The target is a protein adenylyltransferase, or possibly one domain of it, with this sequence: MMKFNEIKQMLAEHKQELKDKFRVKEIGVFGSYIRGKETEKSDVDMLVEFYGPPGWEFIDLEDYLSNLIGVKVDLVMKTALKPRIGKHILREVQYI

The starting design is an 86-residue minibinder: SLEKELQEFIILLIQLDKLDIRERVVKETGDKGEILKAIKRIASLYRKEIERKIEKNPGFKKYAEAFKRSKSNQEFKKYVKKELAK

In silico complex, binder last:
Amino acid sequence: MMKFNEIKQMLAEHKQELKDKFRVKEIGVFGSYIRGKETEKSDVDMLVEFYGPPGWEFIDLEDYLSNLIGVKVDLVMKTALKPRIGKHILREVQYI
Amino acid sequence: SLEKELQEFIILLIQLDKLDIRERVVKETGDKGEILKAIKRIASLYRKEIERKIEKNPGFKKYAEAFKRSKSNQEFKKYVKKELAK
């Protein structure tokens, strides 16, 4: 089972590809993996922002990240409403 | 374009589904604070936006219904692309 620091490293190593292929502006990890409460079946929660509105690349990116990490990734977009969610979630999220 | 609008609609469906799952998890852990309130508020806004998009384009309703039955987002994407190719 991959731990949070290993996930961070793998994302950092692929950061340019995420930007170039998927138009990822920013990506971070939150949820059980940050809190150390993950199990073998826990999804990895990731928060993503794109340079512009995504189309199919959102679905393709979630699948790409799941294959890269070897664990199911639950990809969440920052939204137009992030200020209403954002303070609490943003305090938790660790960006790569 | 209609395909771009459909893609935006589908992303709303996906994001709402993720928020509904998180709401259940937060409730089961007993967390009643600001995270739960934020999740509920955003989910409500997504539901309203989804309703508005279906009103504008009633043909989107079948995709919302098919999404509920899909087993993965990639399977759903394949379904949508097949329907658009008709």

Every structure and outcome here comes from computer prediction, and none from an assay.

The binder's helix 1 lies along the target's G55, W56, F58, I59 and M77, and its K18 and R22 reach the target's acidic E62, D45 and D74. Helix 4 meets the target helix that runs through W56, I59, D60 and D63, while helix 2 rests against the target's L81, I85 and H88. Each design below mutates the parent, meaning the best binder so far, and is compared with it.

What does E8Y do in helix 1? It scores above the starting design. The glutamate has no lasting contact with the target, whereas the tyrosine lies against the target's P53, P54 and M77, and the binder's I11 now reaches M77 too. An aromatic ring suits prolines and methionine, so the gain probably comes from covering this nonpolar patch. E8Y is carried forward.

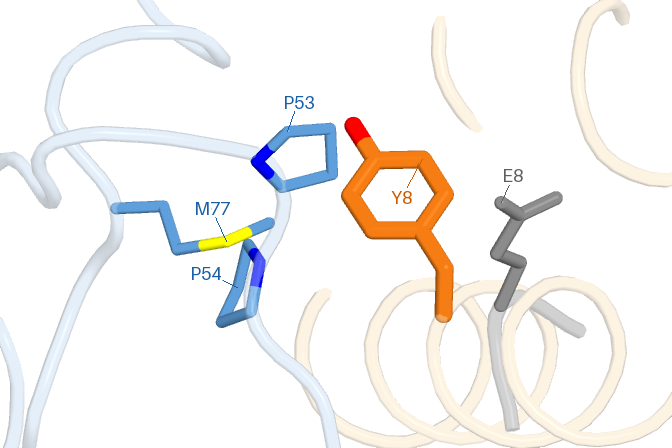
E8Y beside the target's P53, P54 and M77, with the old side chain gray, the new one orange and target residues blue. Here and below, any dashes link polar atoms that lie close in one sampled model; the discussion ignores those that don't recur across predictions.

How does K4R fare, one turn earlier in the helix? It ranks better. The lysine holds no steady partner, but the arginine forms a salt bridge with the target's E57 and a hydrogen bond to the backbone of P53. Its longer reach and broad charged tip seem to outweigh being near the target's positive R23. The parent now carries K4R as well.

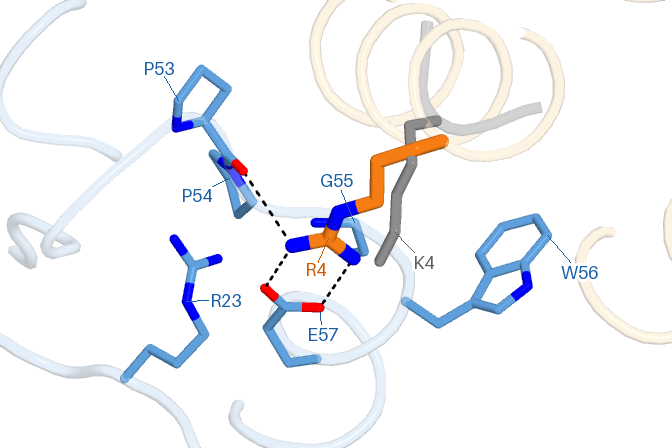
K4R with the target's R23 and the stretch from P53 to E57.

What happens with Q7V+R41T+K77M? The design scores far below the parent, and no reliable bound arrangement is predicted. In the parent, Q7 sits against the target's G55 and W56 and hydrogen bonds to the W56 backbone, R41 leans on the target's I85, and K77 lies along W56 while pairing with D60. Valine cannot make that side-chain hydrogen bond, nor methionine that salt bridge, but the mutations cannot be judged separately.

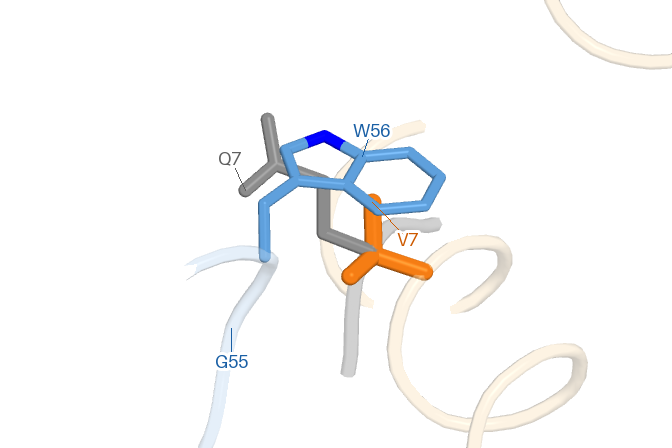
Q7V, one of this design's mutations, with the target's G55 and W56.

And R4H+Y8W+R22K, all in helix 1? This combination ranks far worse. H4 loses the arginine's links to the target's P53 and E57. W8 keeps the target's P54 and M77 but leaves P53, and K22 pairs with D45 but no longer with D74. The binder's I11 also slips away from the target's G55, I59 and M77. Each swap keeps some of the old chemistry, yet together they appear to loosen the helix, with no single cause isolated.

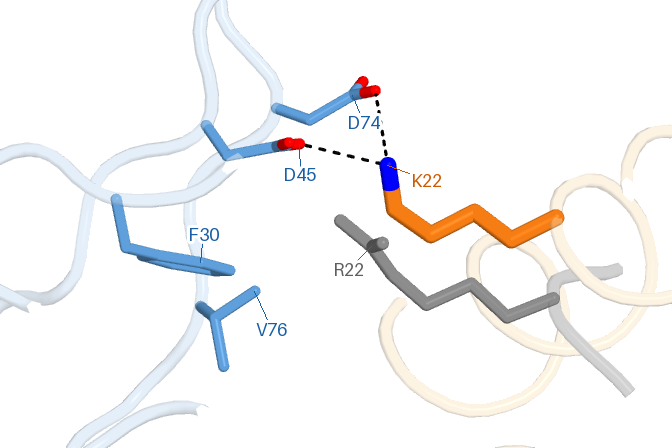
R22K with the target's F30, D45, V76 and D74.

What is the effect of Q74S in helix 4? It is predicted to be deleterious. The glutamine rests on the target's I59 and D63 and hydrogen bonds to D60 and D63. Serine retains only the bond to D63, probably because it is too short to span the site.

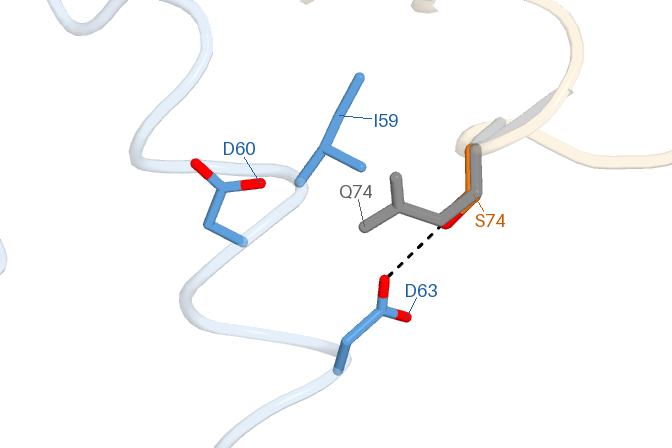
Q74S with the target's I59, D60 and D63.

What about I42A in helix 2? It scores about level with the parent and is not kept. The isoleucine nestles against the target's L81 and I85, while alanine only grazes A80 and I85. Giving up this hydrophobic contact costs little, which suggests that it bears little of the load.

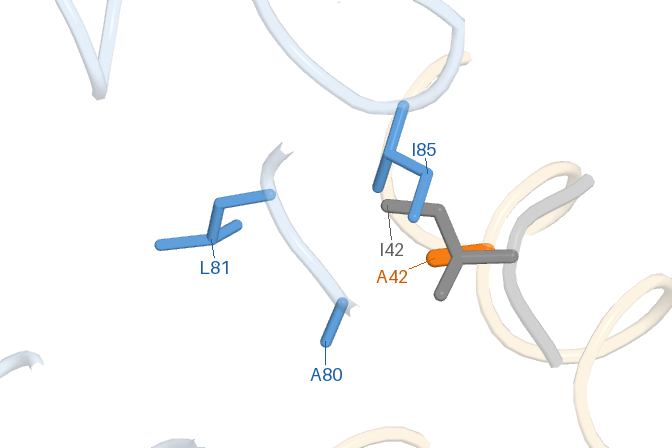
I42A with the target's A80, L81 and I85.

How does R4K+Q7L+Q15K compare? It ranks far worse, and the prediction cannot place the binder with confidence. R4K undoes the earlier gain beside the target's E57, and Q7L removes the amide that bonds to the W56 backbone. Q15K puts a charge where glutamine fits against the target's F58, V76 and M77 and bonds to the M77 backbone. Losing these backbone anchors is a plausible cause, though the share of each mutation is unknown.

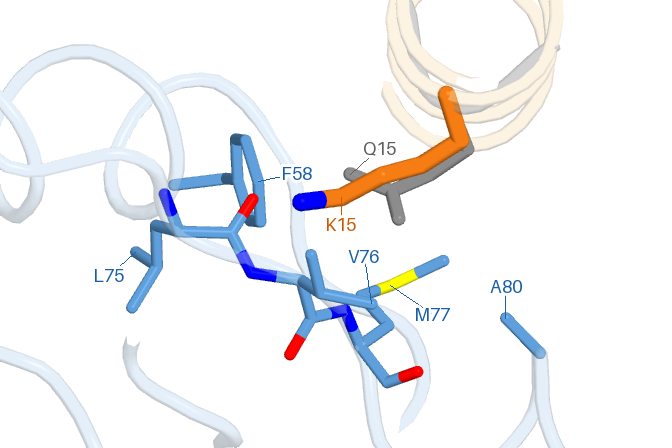
Q15K with the target's F58, L75, V76, M77 and A80, the variant laid onto the parent's pose.

What comes of I10L in helix 1? It scores far below the parent. Both side chains touch the target's W56, but elsewhere the binder's Q15 loses the target's F58 and its N73 loses I59. Leucine branches at a different carbon and may shift how the helices settle, although the contacts do not fully explain so large a drop.

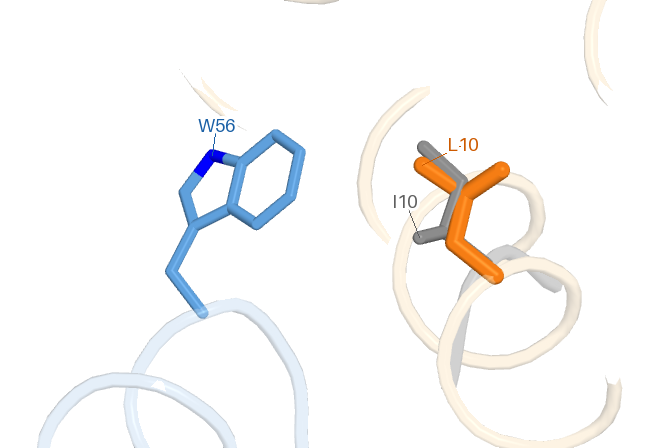
I10L against the target's W56.

What does Q74E do? It is predicted to be strongly deleterious. The glutamine's packing and its hydrogen bonds to the target's D60 and D63 disappear, leaving a negative charge close to D63, and the binder's I11 loses the target's G55. Glutamate has the length that serine lacks, but it normally cannot donate a hydrogen bond and is probably repelled by these aspartates.

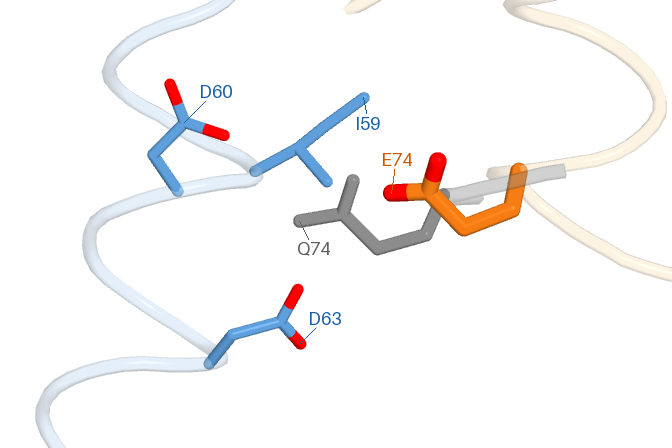
Q74E with the target's I59, D60 and D63.

How does K18Y turn out in helix 1? It ranks worse. The lysine lies on the target's F58 and forms salt bridges with E62 and D74. Tyrosine touches both acids and hydrogen bonds to E62, as the binder's N73 now does, but it offers no charge. The binder's Y8, I11 and Q15 also lose the target's P53, I59 and F58, respectively. A flexible, positive side chain seems to suit this spot better than a ring.

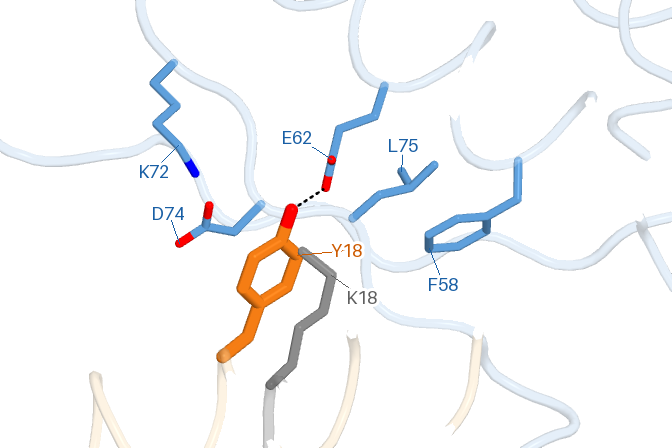
K18Y with the target's F58, E62, K72, D74 and L75.

And N73V in helix 4? It scores far below the parent. Valine touches the target's I59 just as asparagine does, but the neighboring binder residue Q74 loses its packing on I59 and D63 and its hydrogen bond to D60. A new bond from the binder's K18 to the target's L75 backbone does not compensate. Valine's branching close to the backbone may disturb this part of the helix.

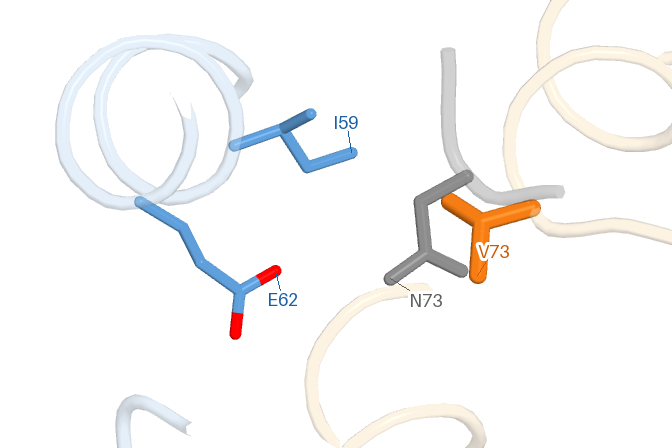
N73V with the target's I59 and E62.

What is the result of I11V+V26P+I42A? The design ranks better. In helix 1, V11 keeps the isoleucine's contacts with the target's G55, F58 and M77 and trades I59 for P54. Neither P26, in a loop, nor A42 has a steady target contact, but the binder's K27 now forms salt bridges with the target's D43, D45 and D74. Proline may hold the loop so that this lysine faces the acids. I42A alone was neutral earlier, which points toward the other mutations without separating them. All three pass into the new parent.

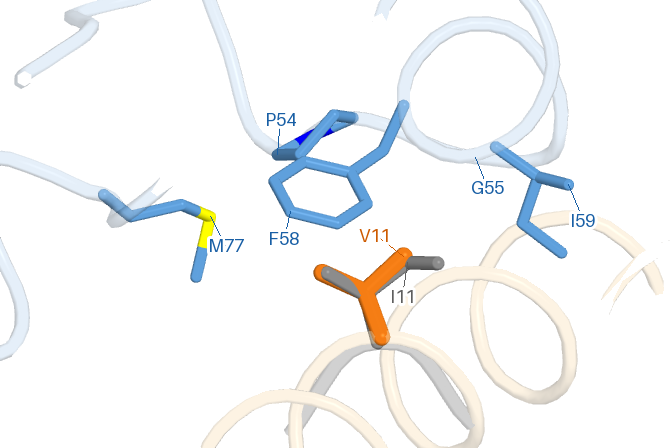
I11V with the target's P54, G55, F58, I59 and M77.

What happens with K77Y in helix 4? It is predicted to be strongly deleterious. The lysine lays its chain on the target's W56 and its charge by D60, and tyrosine abandons both for I59. The binder's V11 loses the target's P54 and G55, and its K18 loses F58. New contacts from the binder's E34, R41 and Y46 to the target's H88, I85 and M77 suggest a shift toward helix 2 at the expense of the central grip.

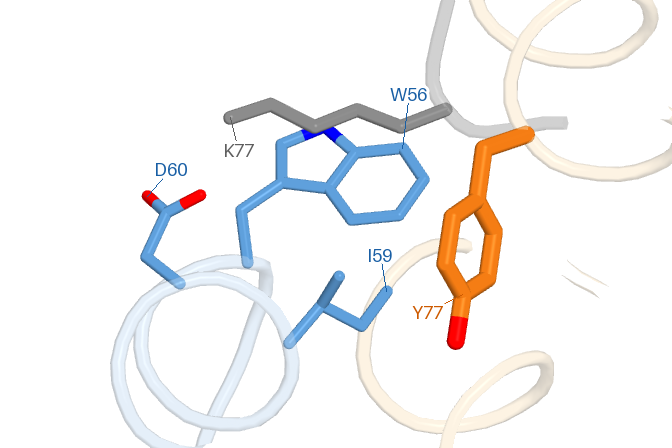
K77Y with the target's W56, I59 and D60.

Does R41K in helix 2 matter? It is predicted to be neutral, and the parent stays. The arginine only brushes the target's R84 in this parent and the lysine has no regular partner, so there is little to gain or lose.

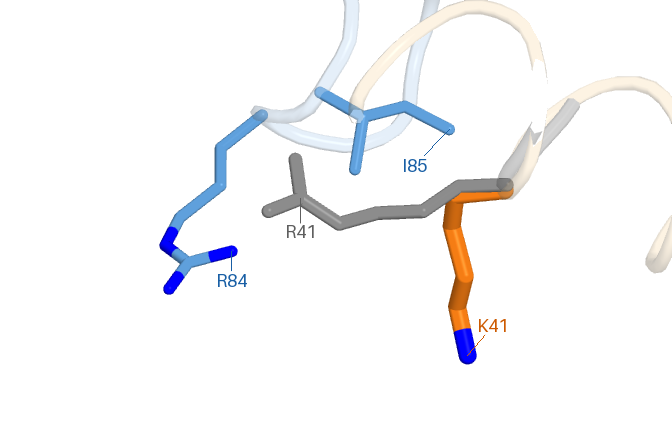
R41K with the target's R84 and I85.

What about N73D? It ranks about the same and is set aside. Aspartate keeps the contact with the target's I59, though its charge sits near E62, and the binder's Q15 and R41 pick up the target's V76 and I85. Taken with N73V, this suggests that an asparagine-like shape and polarity matter more here than charge.

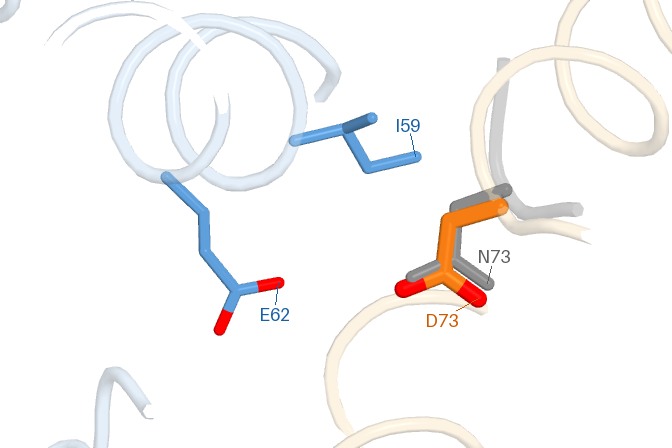
N73D with the target's I59 and E62.

How does T29H fare in the loop after helix 1? It scores level with the parent and is not adopted. Threonine makes no steady contact, and histidine just skims the target's R35, apparently too lightly to count.

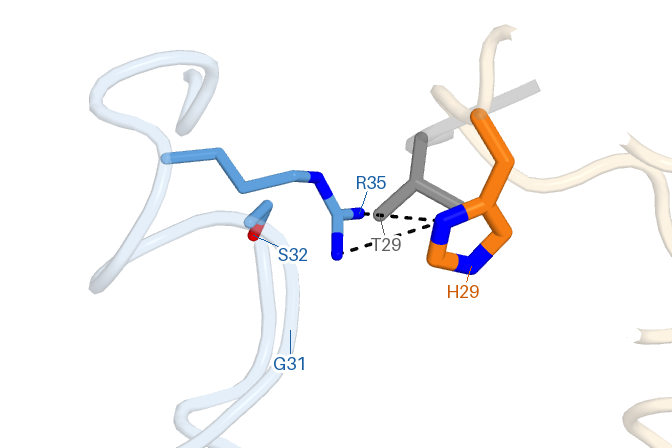
T29H with the target's G31, S32 and R35.

And E28D, next door? It is also predicted to be neutral, leaving the parent unchanged. The glutamate has no consistent partner, while the aspartate's backbone hydrogen bonds to the target's R35. That bond lies at the rim of the interface and seems to add little.

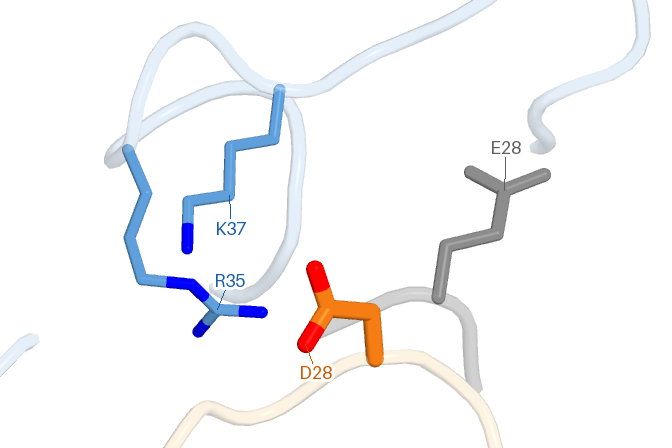
E28D with the target's R35 and K37, the old binder laid onto the new pose.

What does L12M do in helix 1? It ranks alongside the parent and is not carried forward. Neither side chain holds on to the target, consistent with a position outside the main binding face.

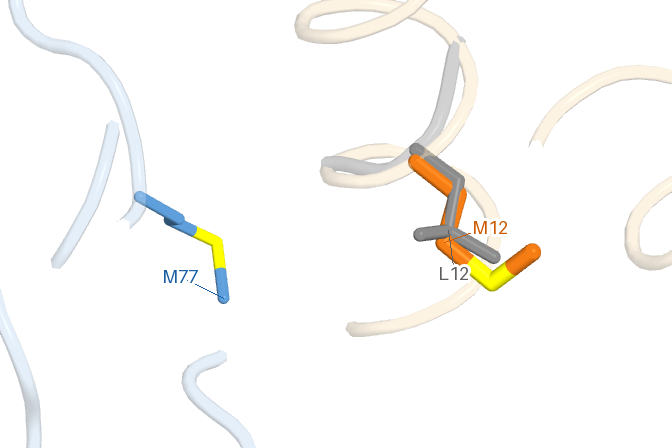
L12M near the target's M77.

What is the effect of K81L in helix 4? It scores about the same, so the lysine remains. Both residues rest on the target's W56, which suggests that a stretch of hydrocarbon is what this position supplies and that its charge is dispensable.

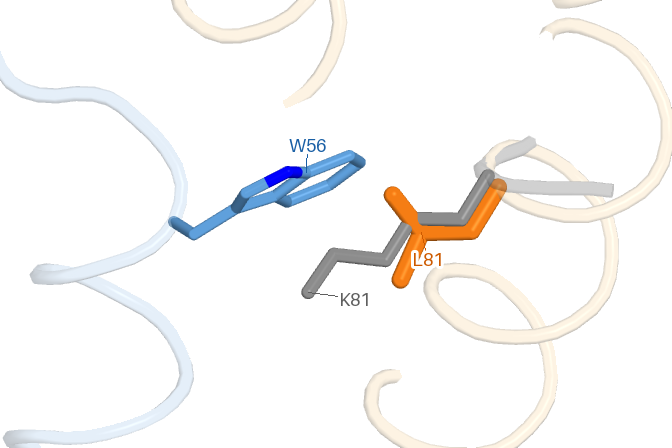
K81L against the target's W56.

The best design overall carries K4R+E8Y+I11V+V26P+I42A. It ranks far better than the start and has a confidently predicted interface: SLERELQYFIVLLIQLDKLDIRERVPKETGDKGEILKAIKRAASLYRKEIERKIEKNPGFKKYAEAFKRSKSNQEFKKYVKKELAK

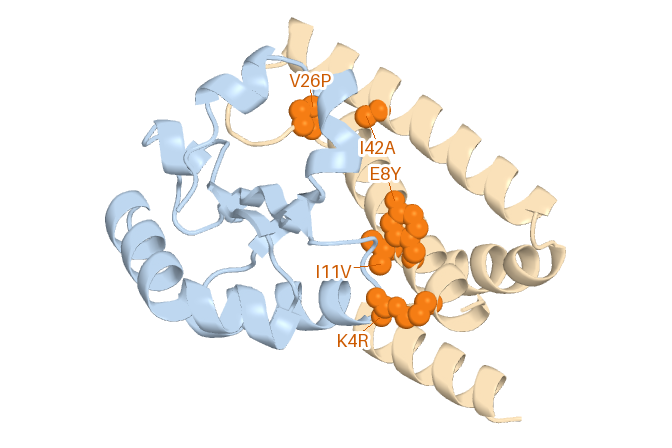
The final complex, with the target pale blue, the binder pale orange and side chains that differ from the start as orange spheres.

So what does this target want from a binder? The predictions favor close nonpolar packing around the target's W56, F58 and I59, supplied by the binder's I10, V11, I14, V80 and the chains of K77 and K81, with tyrosine at position 8 covering the target's P53 and P54. The binder's Q7 and Q15 add hydrogen bonds to the target backbone, though neither is tested alone.

Around that center, the predictions favor positive or hydrogen-bond-donating side chains facing the target's acids. The binder's R4 meets E57, K18 meets E62 and D74, R22 and K27 meet the cluster around D45 and D74, K77 meets D60, and the neutral Q74 spans D60 and D63.

They disfavor an acid or a short serine at binder position 74, tyrosine in place of K18 or K77, valine at 73, and even leucine for isoleucine at 10. Binder positions 12, 28, 29, 41, 42 and 81 tolerate the swaps tried, with no clear predicted gain from any of them alone.